# Side-chain substitutions in an antibody Fv directed at a bacterial glutaredoxin

The starting design was an antibody Fv whose heavy chain (HC) and light chain (LC) were modelled against adjoining loops and a helix of a bacterial glutaredoxin. All structures and outcomes described here came from computational prediction rather than experiment.

Target sequence: MPIVELYTSPFCGYCIVAKRLLVDRNLNYVEVDLSNEPNRRSEMLLRSGGSHTVPQIFINNKHVGGCNELRALDRSGELSKMIST

Starting design: VH: EVQLQESGPSLVKPSQTLSLTCSVTGDSISRDLLSWIRKFPGNKLEYMGYISYRDNTNYHPSLKSRISITRDTSKNQHYLQLSSVTTEDTATYYCANKEHFYWGEGTLVTVSA VL: DIVLTQSPATLSVTPGDSVSLSCRASQSVLTIVHWYQQKSHESPRLLIKYASELVSGIPSRFSGSGSGTDFTLSINSVETEDFGMYFCQQLMDDHVTFGGGTKLEIK

Modelled complex:
């Protein structure tokens, strides 16, 4: 099973879209809500190569990017390939 | 069913601190985010900020120097303090549960000399 | 901040009329718009979430549509209990903002 991780905040439209996409694909995910764990923002920055915005999405520890990047992976079929391998 | 109720003084003098309580029933606040929102005369709404269930806060930038949101999980209550109030702080104050989008009935606070 | 402009400010109707309330955003908010009803001396009540999703327990005469910058709340055959204030809210980021509201009143 792939491990999907998202860094989010409570008021984040792109986070909502990303999570809905994952649910629509029957993917479980682990959410790091920065309002509850603000000390993990530095972790997000390090893992994302300096991206300050949410969401930041990782599949099997590989940085996908944000919502737009996840949607692009889905549209291209690459998301399905990453999951099934 | 979650219910929220605001309480506190209805009249506050300029330069004083406005202090309000939000009492929550039907759910525990220990695992929830609660917001404070105010409605000015003329129906303009302003999101003031929130406190997370880990006591982390996020405040509207225009209020950051004057606002404090706290909670007491043993009483299932949230608190708003707004210091150095002026007549421009006259508004109806609401608490709201972000996750359930429930709002309290609101309490009118008038700031007047 | 993202500005939400609601129109009209007041809408006077007779029960049985069908109406549409507008909410326009100053920049795209995708579909991350909620609609609330607030009657006098009552709590605000969530009607529509995410632009078009009817909340459980809300009458089916309410519907929402739109994406991007233009959003509409529609009420088919207004009932007497529907009079009150309606406002939209966007939640694209931590700078949550609200529309100025539309008052639905009896003609």
């Amino acid at each position: 099973m792939p491990i999907v991780e998202l860094y989010t905040s409570p008021f984040c439209g792109y986070c909502i879209v990303a999570k809905r996409l994952l649910v629509d694909r029957n993917l479980n995910y682990v959410e790091v809500d920065l309002s509850n764990e603000p000390n993990r923002r530095s972790e997000m920055l390090l893992r994302s190569g300096g991206s300050h915005t949410v969401p930041q999405i990782f599949i099997n520890n590989k940085h996908v990017g944000g919502c737009n990047e996840l949607r692009a992976l889905d549209r291209s079929g690459e998301l399905s390939k990453m999951i099934s391998t | 069913e979650v219910q929220l109720q605001e309480s506190g003084p209805s009249l506050v003098k300029p330069s004083q601190t406005l202090s309000l309580t939000c009492s929550v029933t039907g759910d525990s606040i220990s695992r929830d985010l609660l917001s404070w929102i105010r409605k000015f005369p003329g129906n303009k709404l302003e999101y003031m900020g929130y406190i997370s269930y880990r006591d982390n806060t996020n405040y509207h930038p225009s209020l950051k120097s004057r606002i404090s949101i706290t909670r007491d999980t043993s009483k299932n209550q949230h608190y708003l303090q707004l210091s150095s109030v002026t007549t421009e702080d006259t508004a109806t104050y609401y608490c709201a549960n972000k996750e359930h989008f429930y709002w309290g009935e609101g309490t009118l606070v008038t700031v007047s000399a | 901040d993202i500005v939400l402009t609601q129109s009209p400010a007041t809408l006077s109707v007779t029960p049985g009329d069908s109406v549409s309330l507008s909410c326009r955003a100053s920049q795209s908010v995708l579909t991350i718009v909620h609609w609330y009803q607030q009657k006098s001396h009552e709590s605000p009540r969530l009607l529509i979430k995410y632009a078009s999703e009817l909340v459980s327990g809300i009458p089916s005469r309410f519907s929402g549509s739109g994406s991007g910058t233009d959003f509409t709340l529609s009420i088919n055959s207004v009932e007497t209990e529907d009079f009150g204030m309606y406002f939209c809210q966007q939640l694209m980021d931590d700078h949550v903002t609200f529309g100025g509201g539309t008052k639905l009143e009896i003609k």

Numbering is sequential along each chain, not by an antibody scheme, and residues without an HC or LC prefix belong to the target. The chains met around target F11, which contacted HC Y47, HC Y50, LC L91 and LC V96. CDR-H2 lay along target S35, N36 and P38, while the LC covered the helix from G13 to R20, with LC E53 forming a salt bridge to R20.

## 1. HC Y50K

The first design substituted lysine for HC Y50, a CDR-H2 tyrosine resting against target P10, F11 and S35. It ranked far lower than the start. No reliable binding mode emerged, possibly because a flexible, charged chain was a poor replacement for a ring beside nonpolar residues.

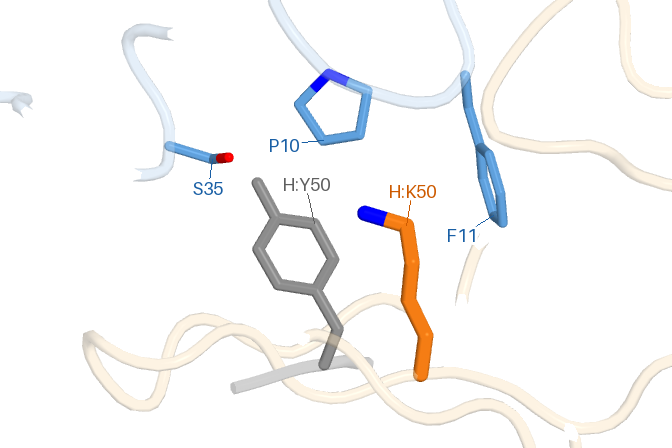
HC Y50K beside target P10, F11 and S35, with the old side chain in gray, the new in orange and target residues in blue. Dashes in these pictures mark polar contacts in a single prediction; the text goes by what most predictions agree on, which may be fewer bonds.

## 2. HC R54Y, HC E99D and LC M92F

HC R54 had contacted target N36, whereas HC E99, in CDR-H3, had no consistent partner. LC M92, in CDR-L3, had touched G13 and Y14 and formed a backbone hydrogen bond with G13. The combined substitutions underperformed in silico. The complex could not be modelled with confidence, and no single change could be blamed.

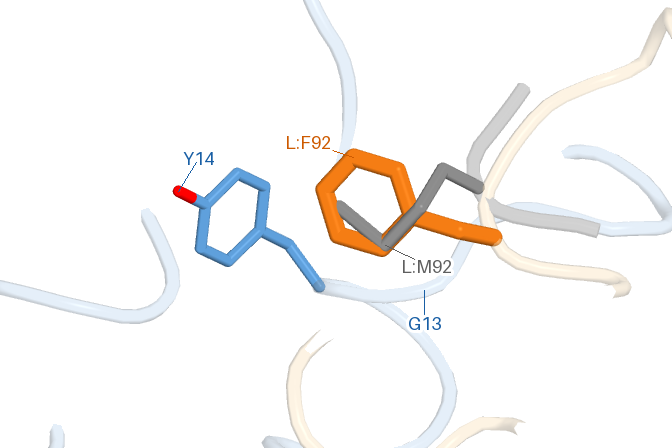
LC M92F with target G13 and Y14.

## 3. HC Y53V and LC L30Y

This design shrank HC Y53, which lay against target N36, and enlarged LC L30, a CDR-L1 residue touching Y14. The pair was predicted to impair binding. With the Fv's placement uncertain, the cause remained unresolved, and the starting design stayed the current lead.

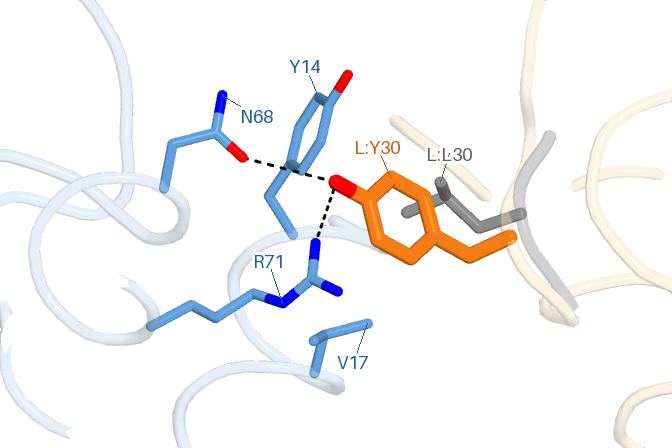
LC L30Y among target Y14, V17, N68 and R71.

## 4. LC T31Y

LC T31, in CDR-L1, had made no persistent contact with the target. Replacing it with tyrosine was predicted to be advantageous, and this design became the current lead. The ring reached V17 and R20, probably covering helix surface that threonine was too short to use.

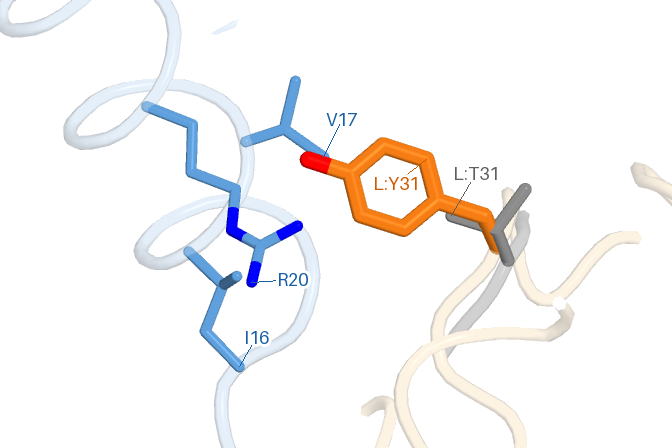
LC T31Y beside target I16, V17 and R20.

## 5. HC Y53H, LC Y31K and LC L91I

These substitutions replaced HC Y53 beside target N36, LC Y31 against V17 and R20, and LC L91 against F11. The design ranked lower than the current lead. HC H53 kept its contact and added a hydrogen bond to N36, and LC I91 still met F11, but LC K31 disengaged. Losing the ring and placing a positive charge near R20 was a plausible cause, though not an isolated one.

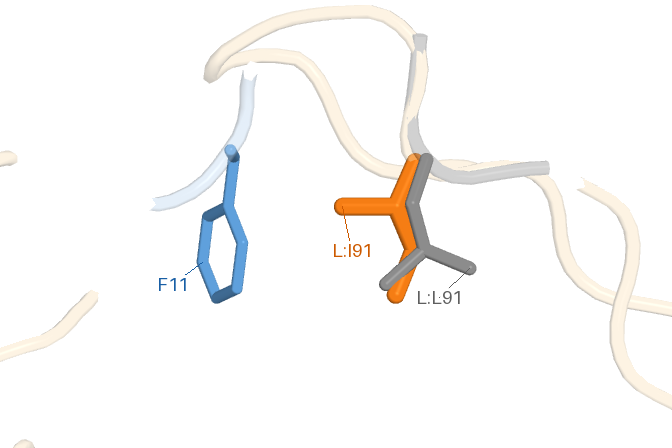
LC L91I next to target F11.

## 6. HC R54S and HC N56V

In CDR-H2, HC R54 had leaned on target N36, while HC N56 had touched P38 and hydrogen-bonded to the S35 backbone. The double variant was predicted to bind more tightly and became the current lead. HC S54 retained contact with N36 and hydrogen-bonded to its backbone, while HC V56 traded the polar bond for packing against S35 alongside P38. A small hydroxyl and a compact hydrophobe apparently suited this region, although their contributions were not separated.

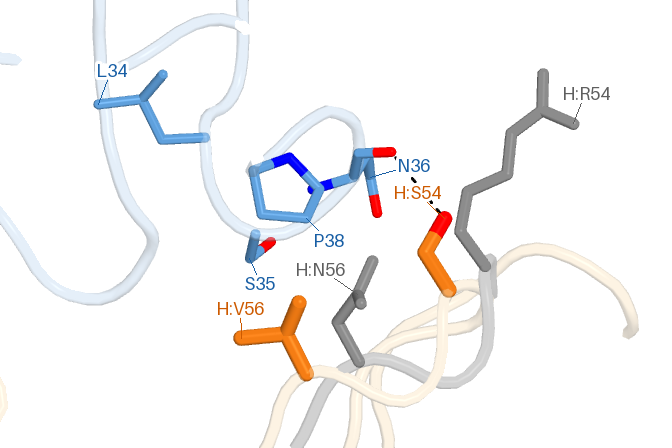
HC N56V and HC R54S with target L34, S35, N36 and P38.

## 7. LC Y31T and LC D94S

LC Y31, which in the current lead covered target V17 and R20 and hydrogen-bonded to R20, reverted to threonine. LC D94, whose backbone bonded to that of F11, became serine. Together they were predicted to be damaging. LC T31 lost the helix and LC S94 only grazed F11, while HC Y53 exchanged its packing on N36 for a backbone hydrogen bond. Given design 4, the missing ring probably contributed.

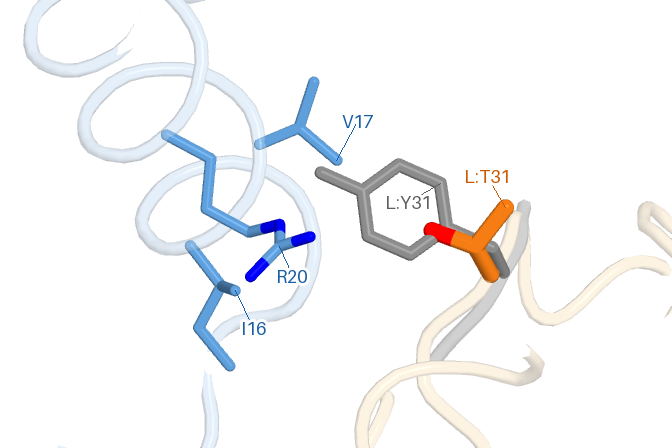
LC Y31T near target I16, V17 and R20.

## 8. LC I32V

Valine shortened LC I32, a CDR-L1 residue in contact with target G13 and I16. Binding was predicted to be weaker. LC V32 touched G13 but no longer I16, although LC L30 gained V17. The extra carbon of isoleucine seemed useful for reaching the helix in this background.

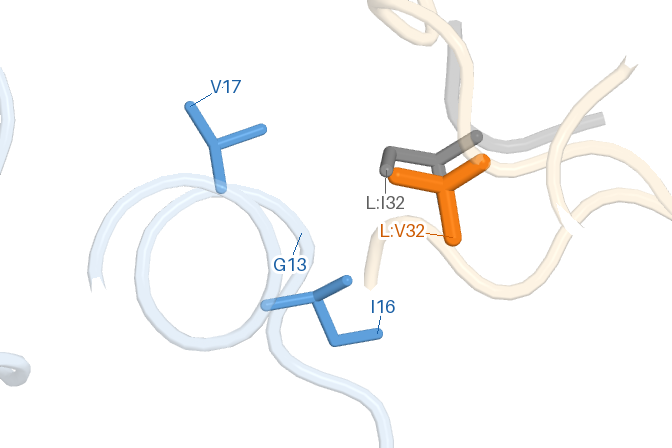
LC I32V with target G13, I16 and V17.

## 9. HC Y50I

HC Y50, now lying against target P10 and F11, was exchanged for isoleucine. This design ranked far below the current lead. HC I50 kept only F11, HC Y47 lost F11, and HC S52 lost its hold on S35. New contacts, including hydrogen bonds from HC Y53 to D33 and HC S54 to S35, did not compensate. Together with the lysine result, this suggested that the site needed the ring's shape as well as hydrophobicity.

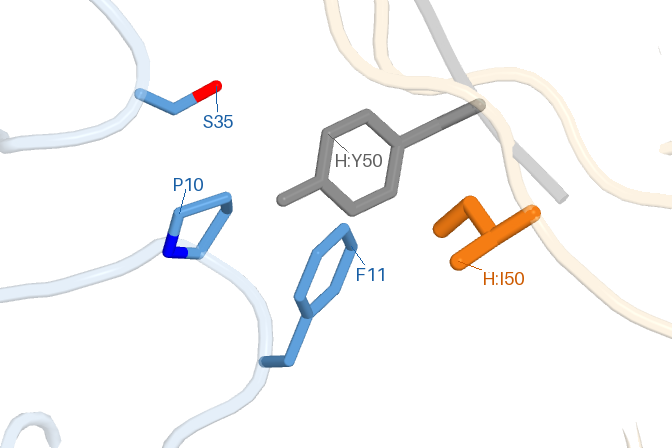
HC Y50I beside target P10, F11 and S35.

## 10. HC Y53K

Lysine took the place of HC Y53, which had rested on target N36. The variant outperformed the current lead in silico and succeeded it. HC K53 contacted the same asparagine, so the contacts did not explain the gain.

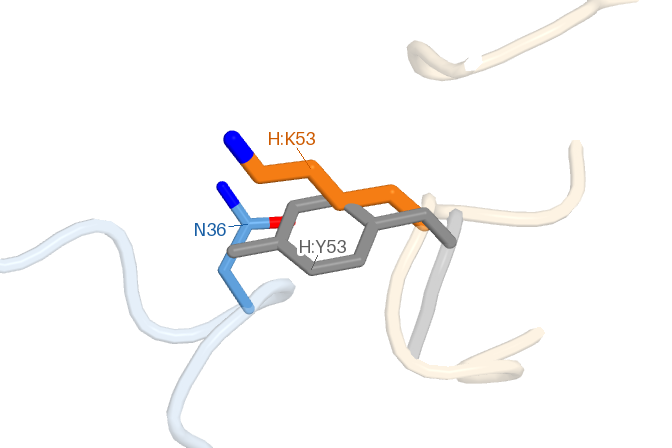
HC Y53K next to target N36.

## 11. LC Y31W

Tryptophan offered a larger ring at LC Y31, the partner of target V17 and R20. The change was predicted to be tolerated, without advantage, and tyrosine was kept. LC W31 additionally reached I16, and the LC D94 backbone bonded to F11. Either aromatic residue appeared sufficient to cover this patch.

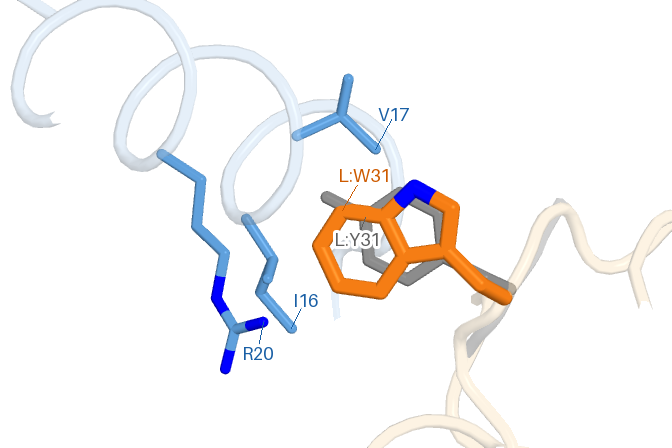
LC Y31W with target I16, V17 and R20.

## 12. HC L33P

HC L33, in CDR-H1, had packed against target P10. Its replacement by proline was predicted to impair binding severely. HC P33 made no stable contact, and a backbone hydrogen bond between LC D93 and F11 disappeared, although LC Y31 gained a bond to R20. Proline probably lacked the necessary reach and may also have distorted the backbone.

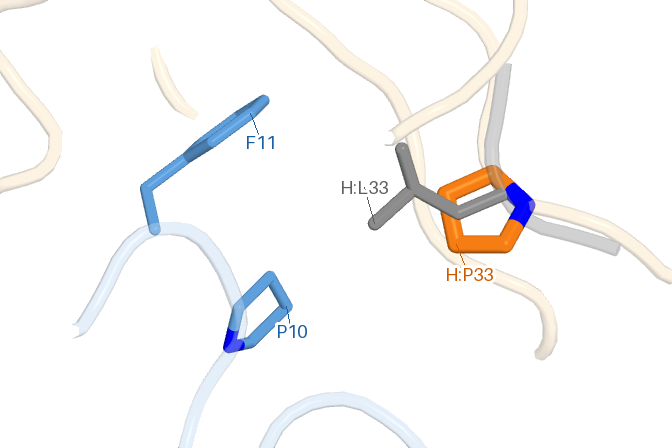
HC L33P near target P10 and F11.

## 13. LC V33L, LC M92F and LC D94L

LC V33 had no regular target partner, LC M92 lay against G13 and Y14, and LC D94 only brushed P10 and F11. Substituting all three left the ranking essentially unchanged, and none was retained here. LC L33 remained out of contact, LC F92 preserved methionine's interactions, and LC L94 packed against F11 with a backbone hydrogen bond. LC Y31 also bonded to R20, but the loss of the LC I32–G13 contact and the LC D93–F11 bond may have offset these gains.

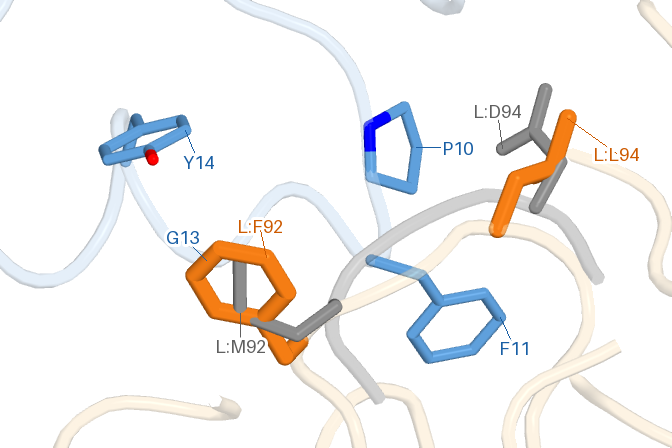
LC M92F and LC D94L with target P10, F11, G13 and Y14.

## 14. LC Y50R

Arginine replaced LC Y50, the CDR-L2 tyrosine spanning target I16 and R20. The design underperformed in silico. LC R50 scarcely reached I16 and lost R20, although HC L33 picked up F11. Lost ring packing and repulsion between the arginines were likely explanations.

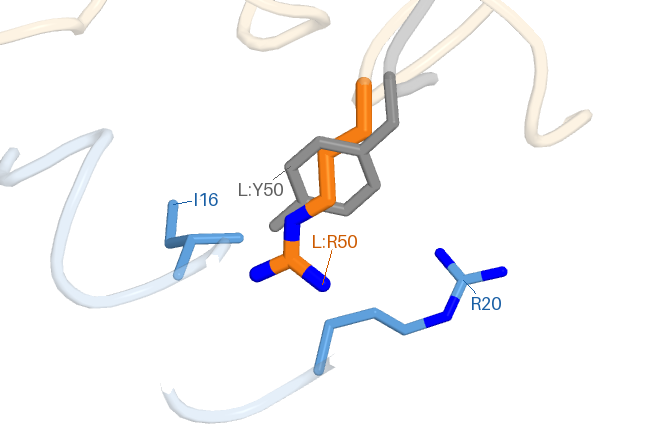
LC Y50R beside target I16 and R20.

## 15. LC M92F, LC D94L and LC H95P

This design altered CDR-L3 at LC M92, against target G13 and Y14, LC D94, at the margin of P10 and F11, and LC H95, which had no lasting contact. The combination was predicted to improve binding and became the current lead.

LC F92 kept the packing and the G13 backbone bond, LC L94 settled against F11, and LC P95 stayed off the target. Contacts formed between HC L33 and F11, LC L30 and V17, and LC Y31 and R20 (a hydrogen bond). Meanwhile HC Y47 and LC D93 lost F11, and LC I32 lost G13. Proline may have favorably stiffened the loop, but design 13 also differed by carrying LC V33L, so its role was not isolated.

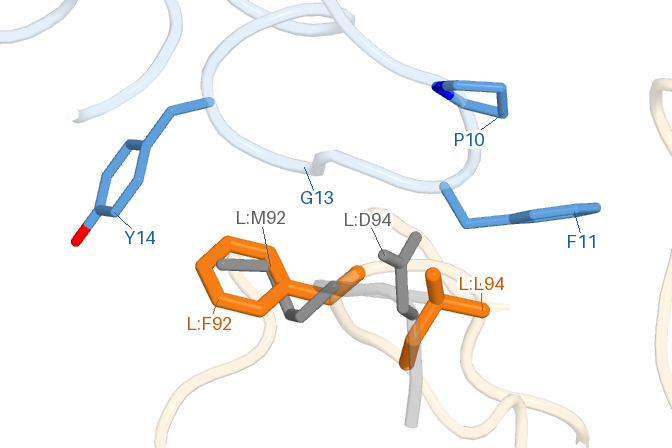
LC M92F and LC D94L alongside target P10, F11, G13 and Y14.

## 16. HC I29S and LC S52T

Neither HC I29, in CDR-H1, nor LC S52, in CDR-L2, had engaged the target steadily. The double variant ranked about level with the current lead, which was kept. Both new residues likewise stayed clear, consistent with little role at the interface.

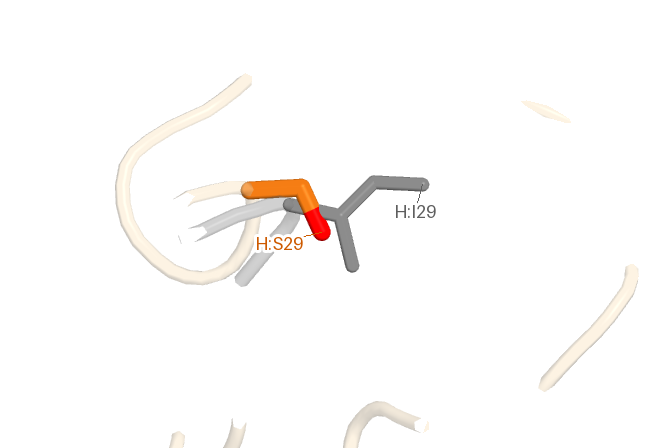
HC I29S, with no target residue close enough to draw.

## 17. LC S52T

Here threonine alone replaced the noncontacting LC S52. The substitution was predicted to be neutral and was not adopted. Its added methyl group found no target partner, which probably explained the lack of effect.

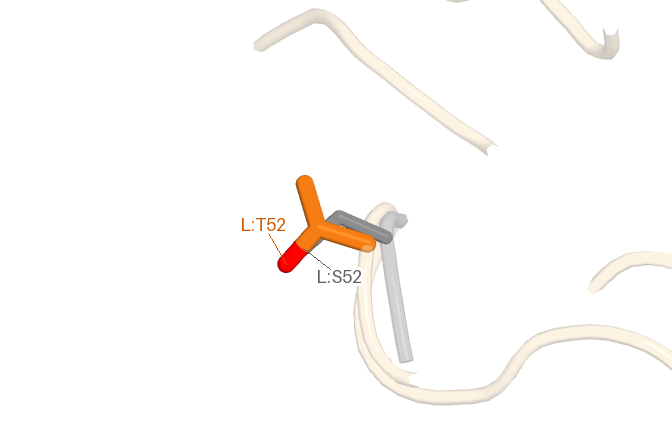
LC S52T, with no target residue near enough to show.

## 18. HC L34I, LC I32V and LC V33L

Of the residues substituted, LC I32 had touched target I16 and V17, while HC L34 and LC V33 had no steady contacts. Predicted binding was about the same, and the current lead stood. LC V32 kept I16 but lost V17, and the other two remained disengaged. Unlike in design 8, valine still reached I16, perhaps explaining its tolerance, although the background and accompanying substitutions also differed.

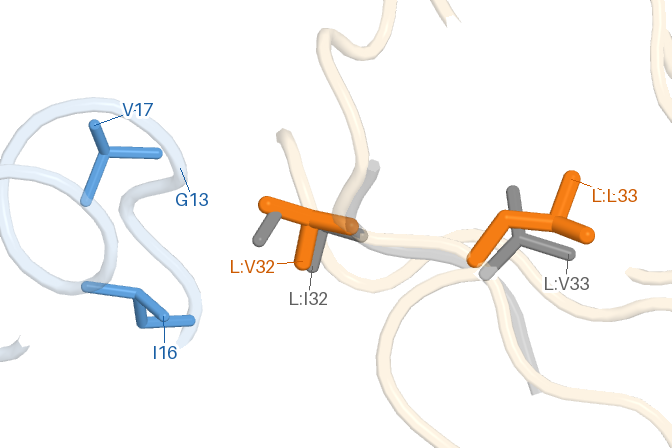
LC I32V and LC V33L with target G13, I16 and V17.

## The best design and what the target favored

Design 15 was the best overall, ranking far above the start with a confidently predicted interface. It carried HC Y53K, R54S and N56V together with LC T31Y, M92F, D94L and H95P.

Final design: VH: EVQLQESGPSLVKPSQTLSLTCSVTGDSISRDLLSWIRKFPGNKLEYMGYISKSDVTNYHPSLKSRISITRDTSKNQHYLQLSSVTTEDTATYYCANKEHFYWGEGTLVTVSA VL: DIVLTQSPATLSVTPGDSVSLSCRASQSVLYIVHWYQQKSHESPRLLIKYASELVSGIPSRFSGSGSGTDFTLSINSVETEDFGMYFCQQLFDLPVTFGGGTKLEIK

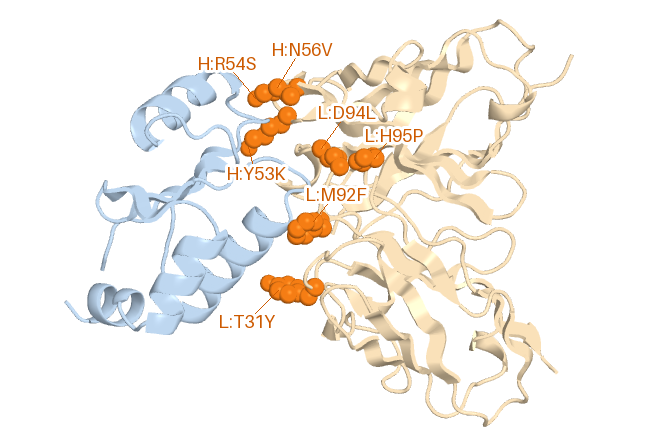
The whole final complex, with the target pale blue, the binder pale orange and side chains differing from the start as orange spheres.

The predictions favored a largely nonpolar enclosure for target P10 and F11. Tyrosine at HC 50 and leucine at HC 33 contacted both, while HC H100 and LC L91, L94 and V96 surrounded F11. Phenylalanine at LC 92, with leucine at LC 94 and proline at LC 95, was favored as a set.

Along the target helix, the models preferred aromatic rings at LC 31 and LC 50 against I16, V17 and R20, supported by LC L30, isoleucine at LC 32 and the LC E53–R20 salt bridge. Near target S35, N36 and P38, they favored lysine at HC 53 and the pairing of serine at HC 54 with valine at HC 56. HC S52 bonded to the S35 backbone, and HC K98 formed a salt bridge with D33, though neither was varied.

The predictions argued most strongly against removing the HC Y50 ring or placing proline at HC 33. They also disfavored exchanging the rings beside target R20 for short or positively charged side chains.